# Design review: a nanobody against Nocardia ribonuclease VapC

Target, the ribonuclease VapC from Nocardia: MTVYLDTNILIRHFTQDPPEMGRRATAFLAESETLFLPDLILAETVYVLQSVYQVPRPQVAALSRALIGSRNIATDDLALLIRAVDVYEHHRLSFADAYLVALAESDPGSAVASFDKGIGKVGTARRIEPVP

Starting nanobody (VHH), numbered sequentially like the target: QVQLQESGGGLVQAGGSLRLSCAASGTISSVSTTGWYRQAPGKERELVAGIFGNVPTNYADSVKGRFTISRDNAKNTVYLQMNSLKPEDTAVYYCAVFILDVSSPFPYTDYWGQGTQVTVSS

This is the structural model for those sequences.
């Protein structure tokens, strides 16, 4: 049976706050065999780590890689997420924007509609800006 | 491998202040949970304060409002500012870092300092 991970489980594990819930979350993650991490939950976790706990970007990326690289955690498209985390870490983009870049890279002939010029500056995905 | 160096302990009168420092040797590139723990004679070791990222996560009820945990990322150092010290704060204080192993992200690898004595005289 697939068990879908909630953001709060991940945050309790990473922060150990409160310690009792952190210990329980850590044990659950270590002992479970069929966990699934939805892309949306990864994105929310990145946001909470960066915005709420003020974790530096390289460290948020390292935690994200640890999650998606775990053998007991399945994801929909691991290669996509690996690339999204790489873009997030090395470019000054939100994770959502980095995810869009990774999607566009994986889909030949696609583009990202965005007002954020930073998406185009990655250099690997076409950005189109809506006209007046 | 991480090595932790505590400093700032000593003898102080009640009502006084001390600032403990926990400096990590080497590069800590992984995200870590850092905590200050203390153990008084005849008592179990207890968590005093914890920090994750740059945000304090825990304070023992007995130290709330008096102690402040903080991190200086540039110096790779975590501090415990201890104000309004009481004789009951007398203990050996330990710094501990729990590091996520990127190859096995769920068991933390823990590193502990050797401890620094804090003695608060009445």
């Amino acid at each position: 049976m697939t068990v879908y991970l909630d953001t709060n489980i991940l945050i309790r594990h990473f922060t150990q706050d409160p310690p009792e819930m952190g210990r329980r979350a850590t044990a659950f993650l270590a002992e479970s065999e069929t966990l699934f991490l939805p892309d949306l939950i990864l994105a929310e976790t990145v946001y909470v780590l960066q915005s709420v706990y003020q974790v530096p970007r390289p460290q948020v990326a390292a935690l994200s890689r640890a999650l998606i690289g775990s053998r007991n955690i399945a994801t929909d498209d691991l290669a996509l997420l690996i690339r999204a985390v790489d873009v997030y870490e090395h470019h000054r983009l939100s994770f959502a924007d980095a995810y869009l870049v990774a999607l566009a890279e994986s889909d030949p002939g696609s583009a990202v509609a965005s007002f954020d010029k930073g998406i185009g500056k990655v250099g690997t995905a076409r950005r189109i800006e809506p006209v007046p | 491998q991480v090595q932790l160096q505590e400093s700032g302990g000593g003898l102080v009168q009640a009502g006084g202040s001390l600032r403990l420092s926990c400096a990590a040797s080497g590069t800590i590139s992984s995200v870590s949970t850092t905590g200050w723990y203390r153990q008084a004679p005849g008592k179990e070791r207890e968590l005093v304060a914890g920090i994750f990222g740059n945000v304090p996560t825990n304070y023992a009820d007995s130290v709330k409002g008096r102690f402040t945990i903080s991190r200086d990322n540039a110096k790779n150092t975590v501090y415990l500012q201890m104000n309004s010290l009481k004789p009951e704060d007398t203990a050996v204080y330990y710094c501990a870092v729990f590091i996520l192993d990127v190859s096995s992200p769920f068991p933390y690898t823990d590193y502990w300092g050797q401890g620094t004595q804090v003695t608060v005289s009445s």

All structures here are computed, and each outcome rests on a prediction for the interface rather than on a measured affinity.

1. The first step is N54G/F106W. Binder Asn54, in CDR2, hydrogen-bonds to the backbone of target Tyr53 and Gln54, while CDR3 Phe106 packs against target His13, Leu29, Ala30, Ser70 and Ile73. The variant is predicted to bind better and becomes the baseline. Gly54 keeps only the backbone bond to Tyr53. Trp106 adds target Leu67 and a hydrogen bond to Asn72, so the indole plausibly suits this largely hydrophobic pocket with a polar edge, though the edits are not tested separately.

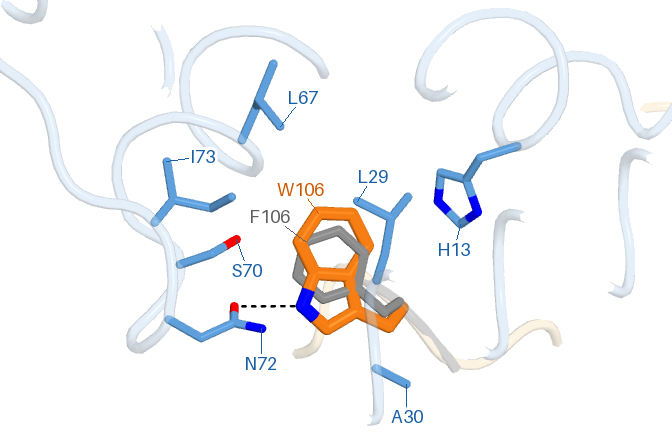
F106W beside target His13, Leu29, Leu67 and Asn72, with the old side chain gray, the new one orange and target residues blue. Here and below, any dashes link polar atoms that lie close in one sampled model; the text counts only contacts that most of the models share.

2. V31F/F98K changes CDR1 Val31, which rests on target Gln59 and Leu63, and CDR3 Phe98, which has no consistent contact. Predicted binding is stronger, and both edits are kept. Phe31 also reaches target Ala62, while Lys98 only grazes Gln16. Wider coverage of the target helix may help, but the lysine could contribute too.

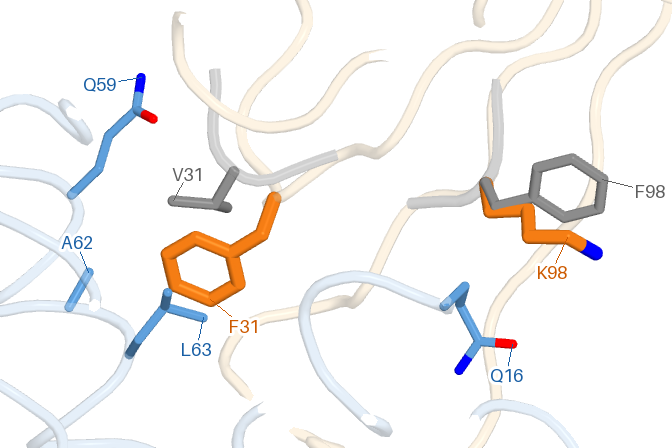
V31F/F98K near target Gln16, Gln59, Ala62 and Leu63, with the old binder laid onto the new pose.

3. F31M/W106Q replaces both newly installed aromatics: Phe31 on target Gln59, Ala62 and Leu63, and Trp106 in the pocket by His13 and Leu29. This is expected to be a much weaker binder, so the baseline stands. No reliable pose emerges. Glutamine can hydrogen-bond but lacks the indole's broad nonpolar face, a likely cost here, while methionine's share is unknown.

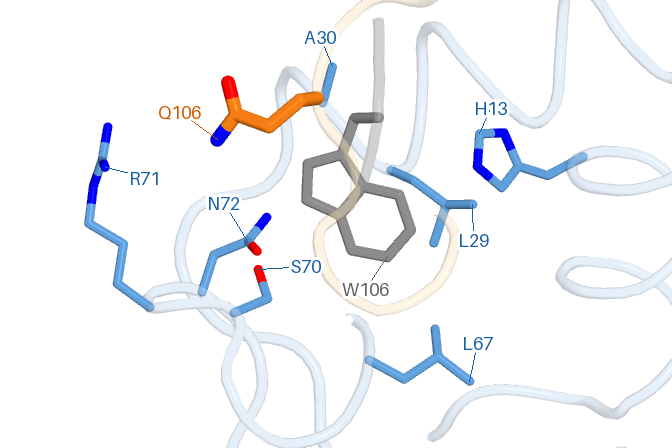
W106Q laid onto the earlier pose, among target His13, Leu29, Leu67 and Asn72.

4. Next comes F52Y/G54L, in CDR2. Binder Phe52 sits among target Phe14, Thr15, Leu49, Tyr53 and Val55, and Gly54 bonds backbone to backbone with Tyr53. The pair is predicted to be strongly deleterious and is dropped. The model cannot place the variant with confidence. A hydroxyl may fit poorly in the hydrophobic cluster, or leucine may disturb the backbone pairing.

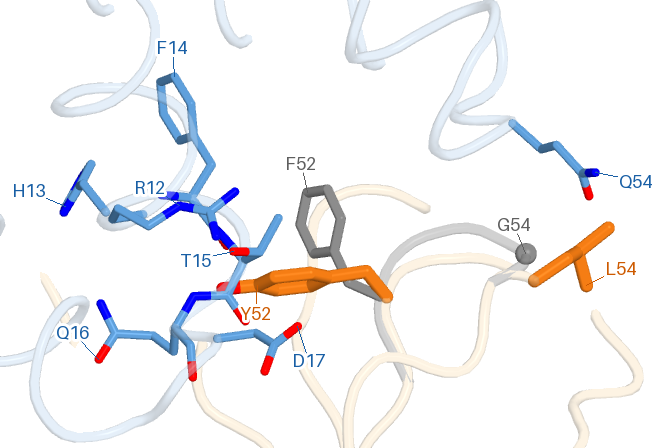
F52Y/G54L laid onto the earlier pose, near target Phe14, Thr15 and Gln54.

5. F31S/G54A removes the ring lying on target Gln59, Ala62 and Leu63 and adds a methyl where the binder's backbone meets target Tyr53. Predicted binding is far weaker, and neither edit stays. Again the pose is uncertain, so lost nonpolar packing and a less accommodating CDR2 backbone are only possible explanations.

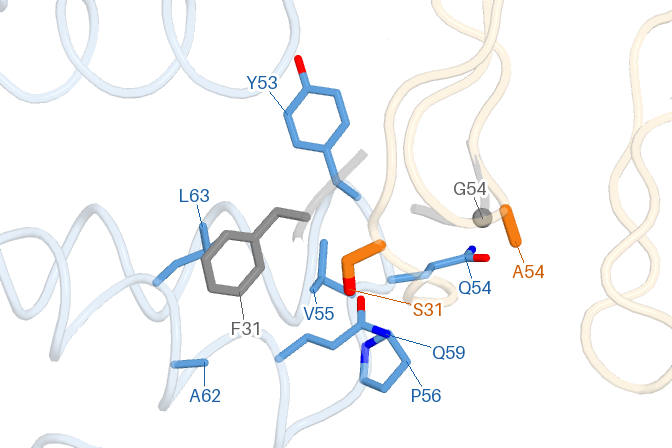
F31S/G54A laid onto the earlier pose, beside target Tyr53, Gln59 and Leu63.

6. In T33V/G53L, the outgoing CDR1 Thr33 packs on target Thr15, and CDR2 Gly53 brushes target Tyr53 and Val55. The variant is predicted to bind worse and is set aside. Val33 reaches target Thr15 and Gln16, binder Lys98 settles against Gln16, and Leu53 meets target Val55. However, binder Phe52 loses Leu49 and Gly54 loses its backbone bond, suggesting that bulk at position 53 displaces the loop.

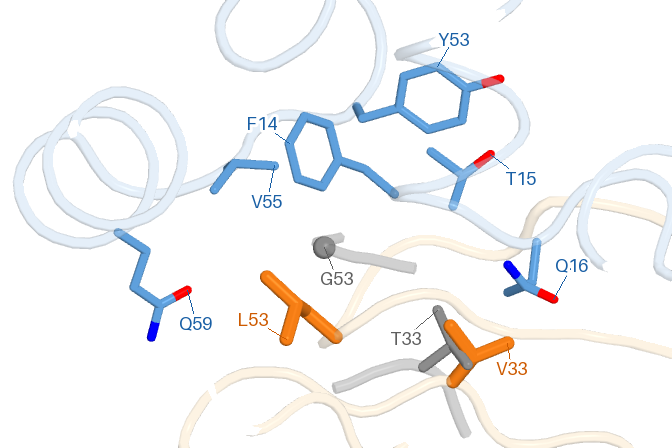
T33V/G53L with target Thr15, Gln16, Tyr53 and Val55.

7. T33R/P107I alters the same threonine against target Thr15, along with CDR3 Pro107, which has no lasting contact. The step is predicted to be beneficial and sets the new baseline. Arg33 still packs on Thr15 and now hydrogen-bonds to the target backbone at Thr15 and Gln16. A long donor side chain probably suits these carbonyls. Ile107 stays off the target, though an effect on loop shape is possible.

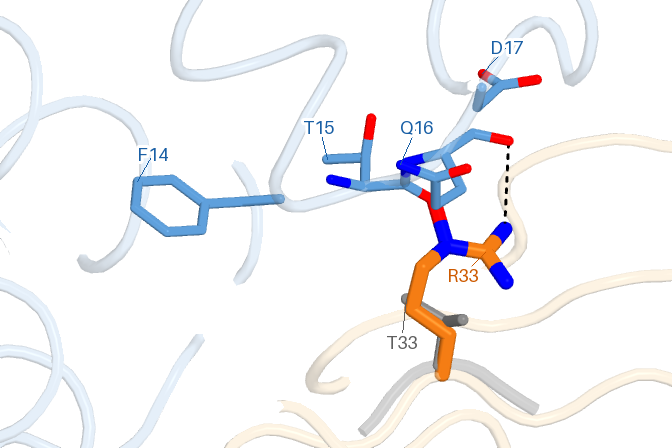
T33R next to target Phe14, Thr15, Gln16 and Asp17.

8. R33Y/G53D exchanges that arginine, bonded to target Thr15 and Gln16, and Gly53, which skims target Tyr53, Gln54 and Val55. A much weaker binder is expected, and the baseline holds. There is no dependable pose to inspect. Tyrosine may be unable to reproduce arginine's hydrogen bonds, and aspartate may bring unwelcome charge and bulk into a close approach.

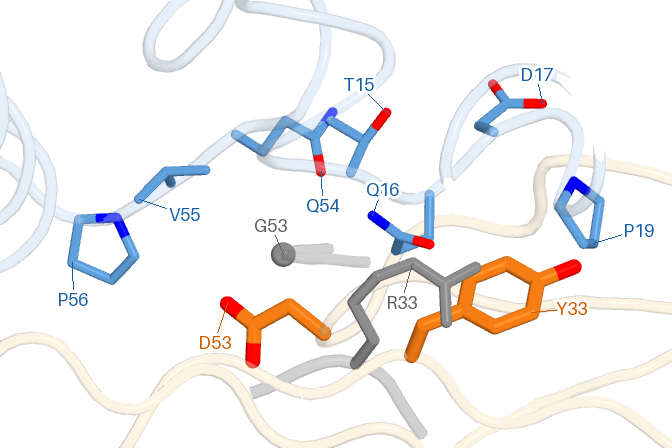
R33Y/G53D near target Thr15, Gln16, Gln54 and Val55.

9. N58T/V102K involves two marginal contacts: CDR2 Asn58 with target Asp17 and Pro19, and CDR3 Val102 with target Ala66. Predicted binding is weaker, so the pair is discarded. Thr58 gains a hydrogen bond to Asp17, while Lys102 finds no stable partner. Lysine may be a poor match for the nonpolar surface at Ala66, but the contacts leave the cause unclear.

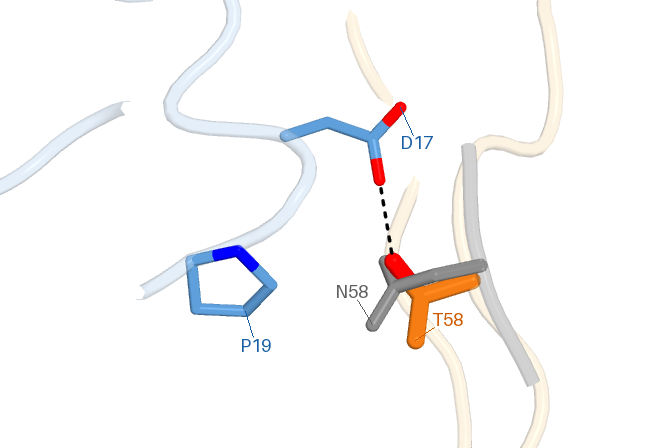
N58T beside target Asp17 and Pro19.

10. G53R/L100T changes Gly53, lightly touching target residues 53 to 55, and CDR3 Leu100, which packs on target Phe14. The result is predicted to bind far worse and is not kept. No trustworthy pose is found. Arginine could crowd CDR2, and the shorter, more polar threonine could leave Phe14 poorly covered.

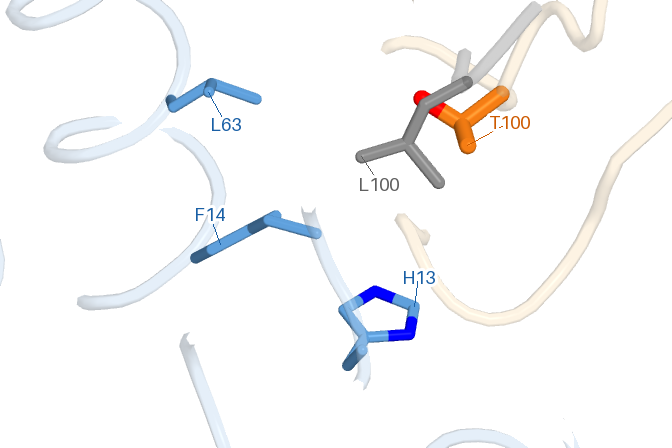
L100T laid onto the earlier pose, by target His13, Phe14 and Leu63.

11. G53Y/K98L revisits the same glycine, together with Lys98 at the fringe of target Gln16. This combination is predicted to be deleterious, leaving the baseline unchanged. The binder's new Tyr53 packs on target Val55, Pro56 and Gln59, Leu98 on Gln16, Leu47 on Pro19 and Thr57 on target Tyr53. Yet Gly54 loses its backbone bond, as in step 6, which suggests that extra packing does not make up for a shifted CDR2.

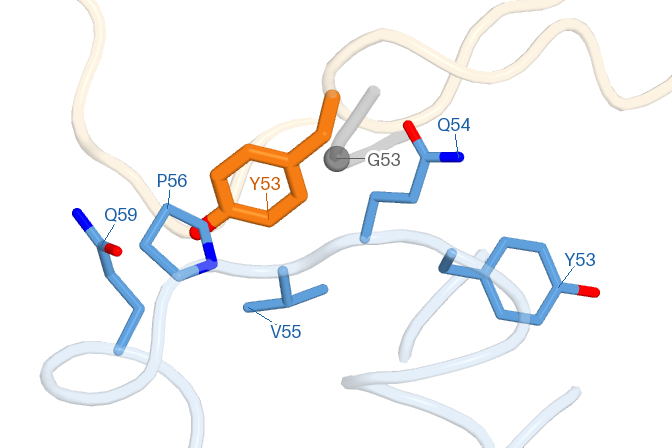
G53Y against target Val55, Pro56 and Gln59.

12. L100Y/V102I enlarges two CDR3 residues, Leu100 on target Phe14 and Val102 at the edge of Ala66. The variant is expected to be a weaker binder and is not carried forward. Tyr100 contacts target His13 as well as Phe14, and Ile102 packs on Ala62. These added contacts do not explain the decline.

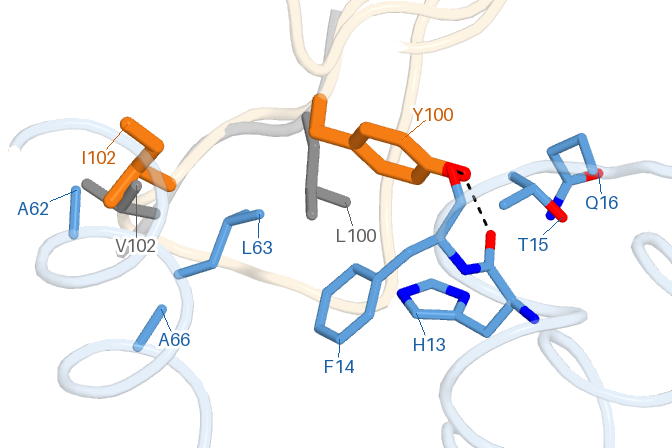
L100Y/V102I with target His13, Phe14, Ala62 and Ala66.

13. F31Y/G54L edits Phe31, now modelled against target Leu49, Val55 and Leu63, and Gly54, paired with the backbone of target Tyr53. Predicted binding is much weaker, and the baseline remains. Tyr31 lies on Ala62 and Leu63, Leu54 loses the backbone bond, and binder Trp106 loses hydrogen bonds to target Ser70 and Asn72. Every replacement of Gly54 has accompanied a large predicted loss, pointing to a preference for glycine, although each came with another edit.

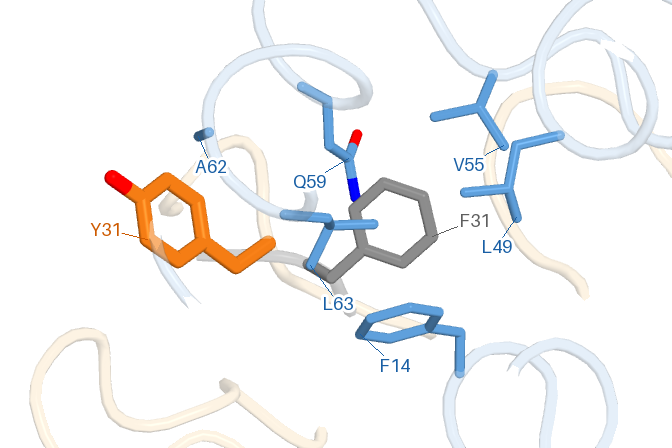
F31Y among target Leu49, Val55, Ala62 and Leu63.

14. S29D/V102I pairs a change at CDR1 Ser29, which has no regular contact, with another try at Val102 beside target Ala66. The design is predicted to bind better and takes over as the baseline. Asp29 just reaches target Gln59, and Ile102 packs on Ala66. Isoleucine's extra carbon may improve the fit. Its presence here also makes Tyr100 the likelier liability in step 12.

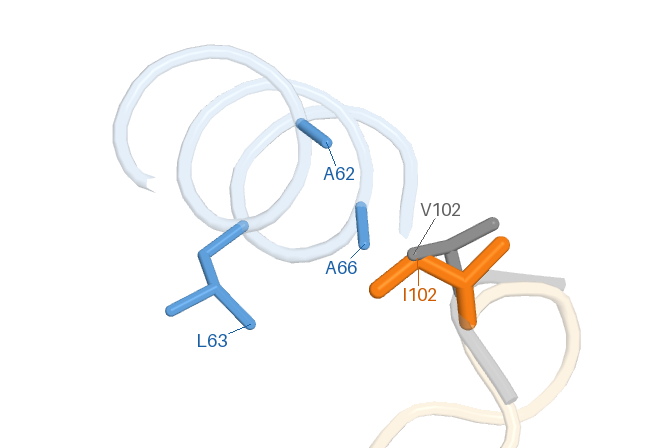
V102I alongside target Ala62, Leu63 and Ala66.

15. S30M/F31L/R33K reworks CDR1, where Ser30 hydrogen-bonds to target Gln59, Phe31 packs on Gln59 and Leu63, and Arg33 packs on Gln16 and bonds to its backbone. The set is predicted to be beneficial and is adopted. Met30 covers target Ala62, Leu63 and Ala66, Leu31 has no persistent contact, and Lys33 keeps the backbone bond. Binder Ser32 gains a bond to the Phe14 backbone, framework Asn73 meets target Pro56, and Pro105 meets Ser70. The loop seems to reseat, with methionine taking over the helix packing.

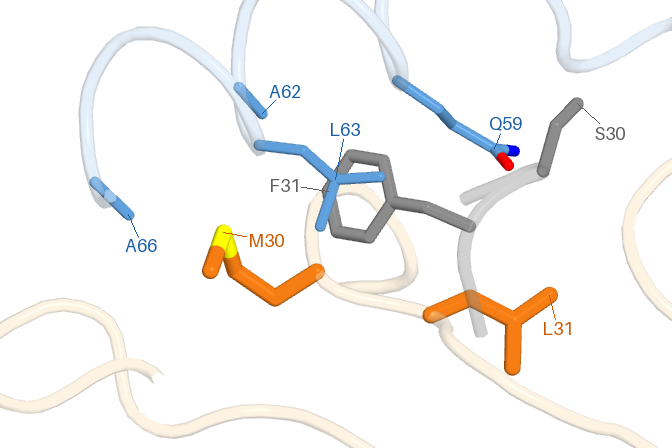
S30M/F31L at target Gln59, Ala62, Leu63 and Ala66, with the old binder laid onto the new pose.

16. D29T/V55I/Y108F touches all three CDRs. Asp29 grazes target Gln59 and Ala62, binder Val55 packs on target Tyr53 and Gln54, and Tyr108 both packs on and hydrogen-bonds to target His13 and Gln16. Predicted binding is weaker, so the edits are dropped. Thr29 and Ile55 change little locally, but Phe108 keeps only the packing, making the missing hydroxyl a plausible cause. Binder Leu31 and Lys33 gain contacts, while Met30 leaves Ala66 and Ser32 and Asn73 lose their partners.

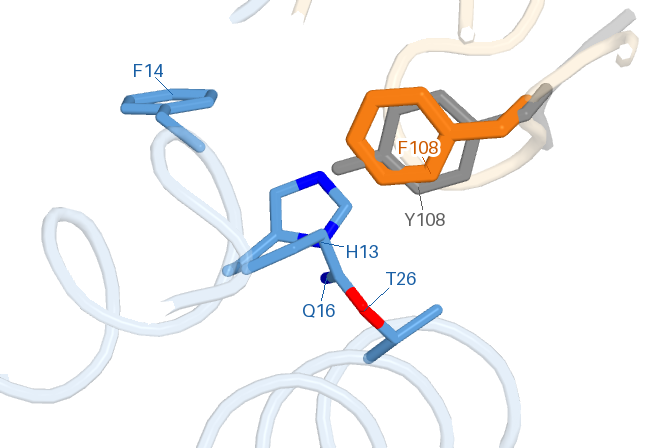
Y108F near target His13, Phe14, Gln16 and Thr26.

17. F52I/V55I replaces binder Phe52, in the cluster around target Phe14 and Leu49, and binder Val55, on target Tyr53 and Gln54. The variant is predicted to bind far worse, and the baseline is retained. Ile55 keeps valine's partners, but Ile52 holds only target Thr15 and Tyr53. Binder Leu31 moves onto target Phe14, Val55 and Leu63, and Met30, Ser32 and Asn73 suffer the same losses as in step 16. Isoleucine probably cannot fill the space the ring occupied.

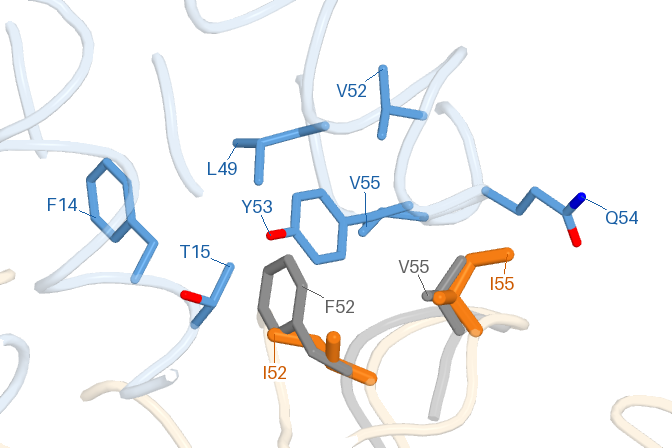
F52I/V55I among target Phe14, Thr15, Leu49, Tyr53 and Gln54.

The best design comes from step 15. It has a confidently modelled interface and is predicted to bind far better than the start, carrying S29D/S30M/V31L/T33K/N54G/F98K/V102I/F106W/P107I.

Final sequence: QVQLQESGGGLVQAGGSLRLSCAASGTIDMLSKTGWYRQAPGKERELVAGIFGGVPTNYADSVKGRFTISRDNAKNTVYLQMNSLKPEDTAVYYCAVKILDISSPWIYTDYWGQGTQVTVSS

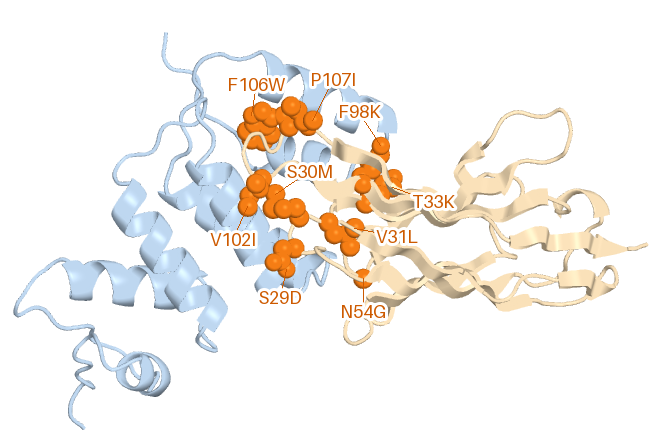
The final complex, with the target pale blue, the binder pale orange and side chains that differ from the start as orange spheres.

Against this target, the predictions favor two aromatic anchors on the binder: Phe52 in the cluster around target Phe14, Leu49 and Tyr53, and Trp106 in the pocket by His13, Leu29 and Leu67, bonded to Asn72. They also favor nonpolar cover for target Ala62, Leu63 and Ala66, supplied by Met30 and Pro105, with Leu100 on Phe14. Target residues 13 to 16 suit hydrogen-bonding partners, namely the binder's Ser32, Lys33 or Arg33, Tyr108 and the Pro105 backbone. Glycines at binder positions 53 and 54 appear to preserve the backbone pairing with target Tyr53.

The predictions disfavor replacing those glycines, substituting either anchor, placing polar residues at 100 or 102, and removing the Tyr108 hydroxyl. Since edits were always combined, these preferences are inferences. Added contacts repeatedly accompany weaker predicted binding, so the modelling favors keeping the anchors and backbone bonds over simply enlarging side chains.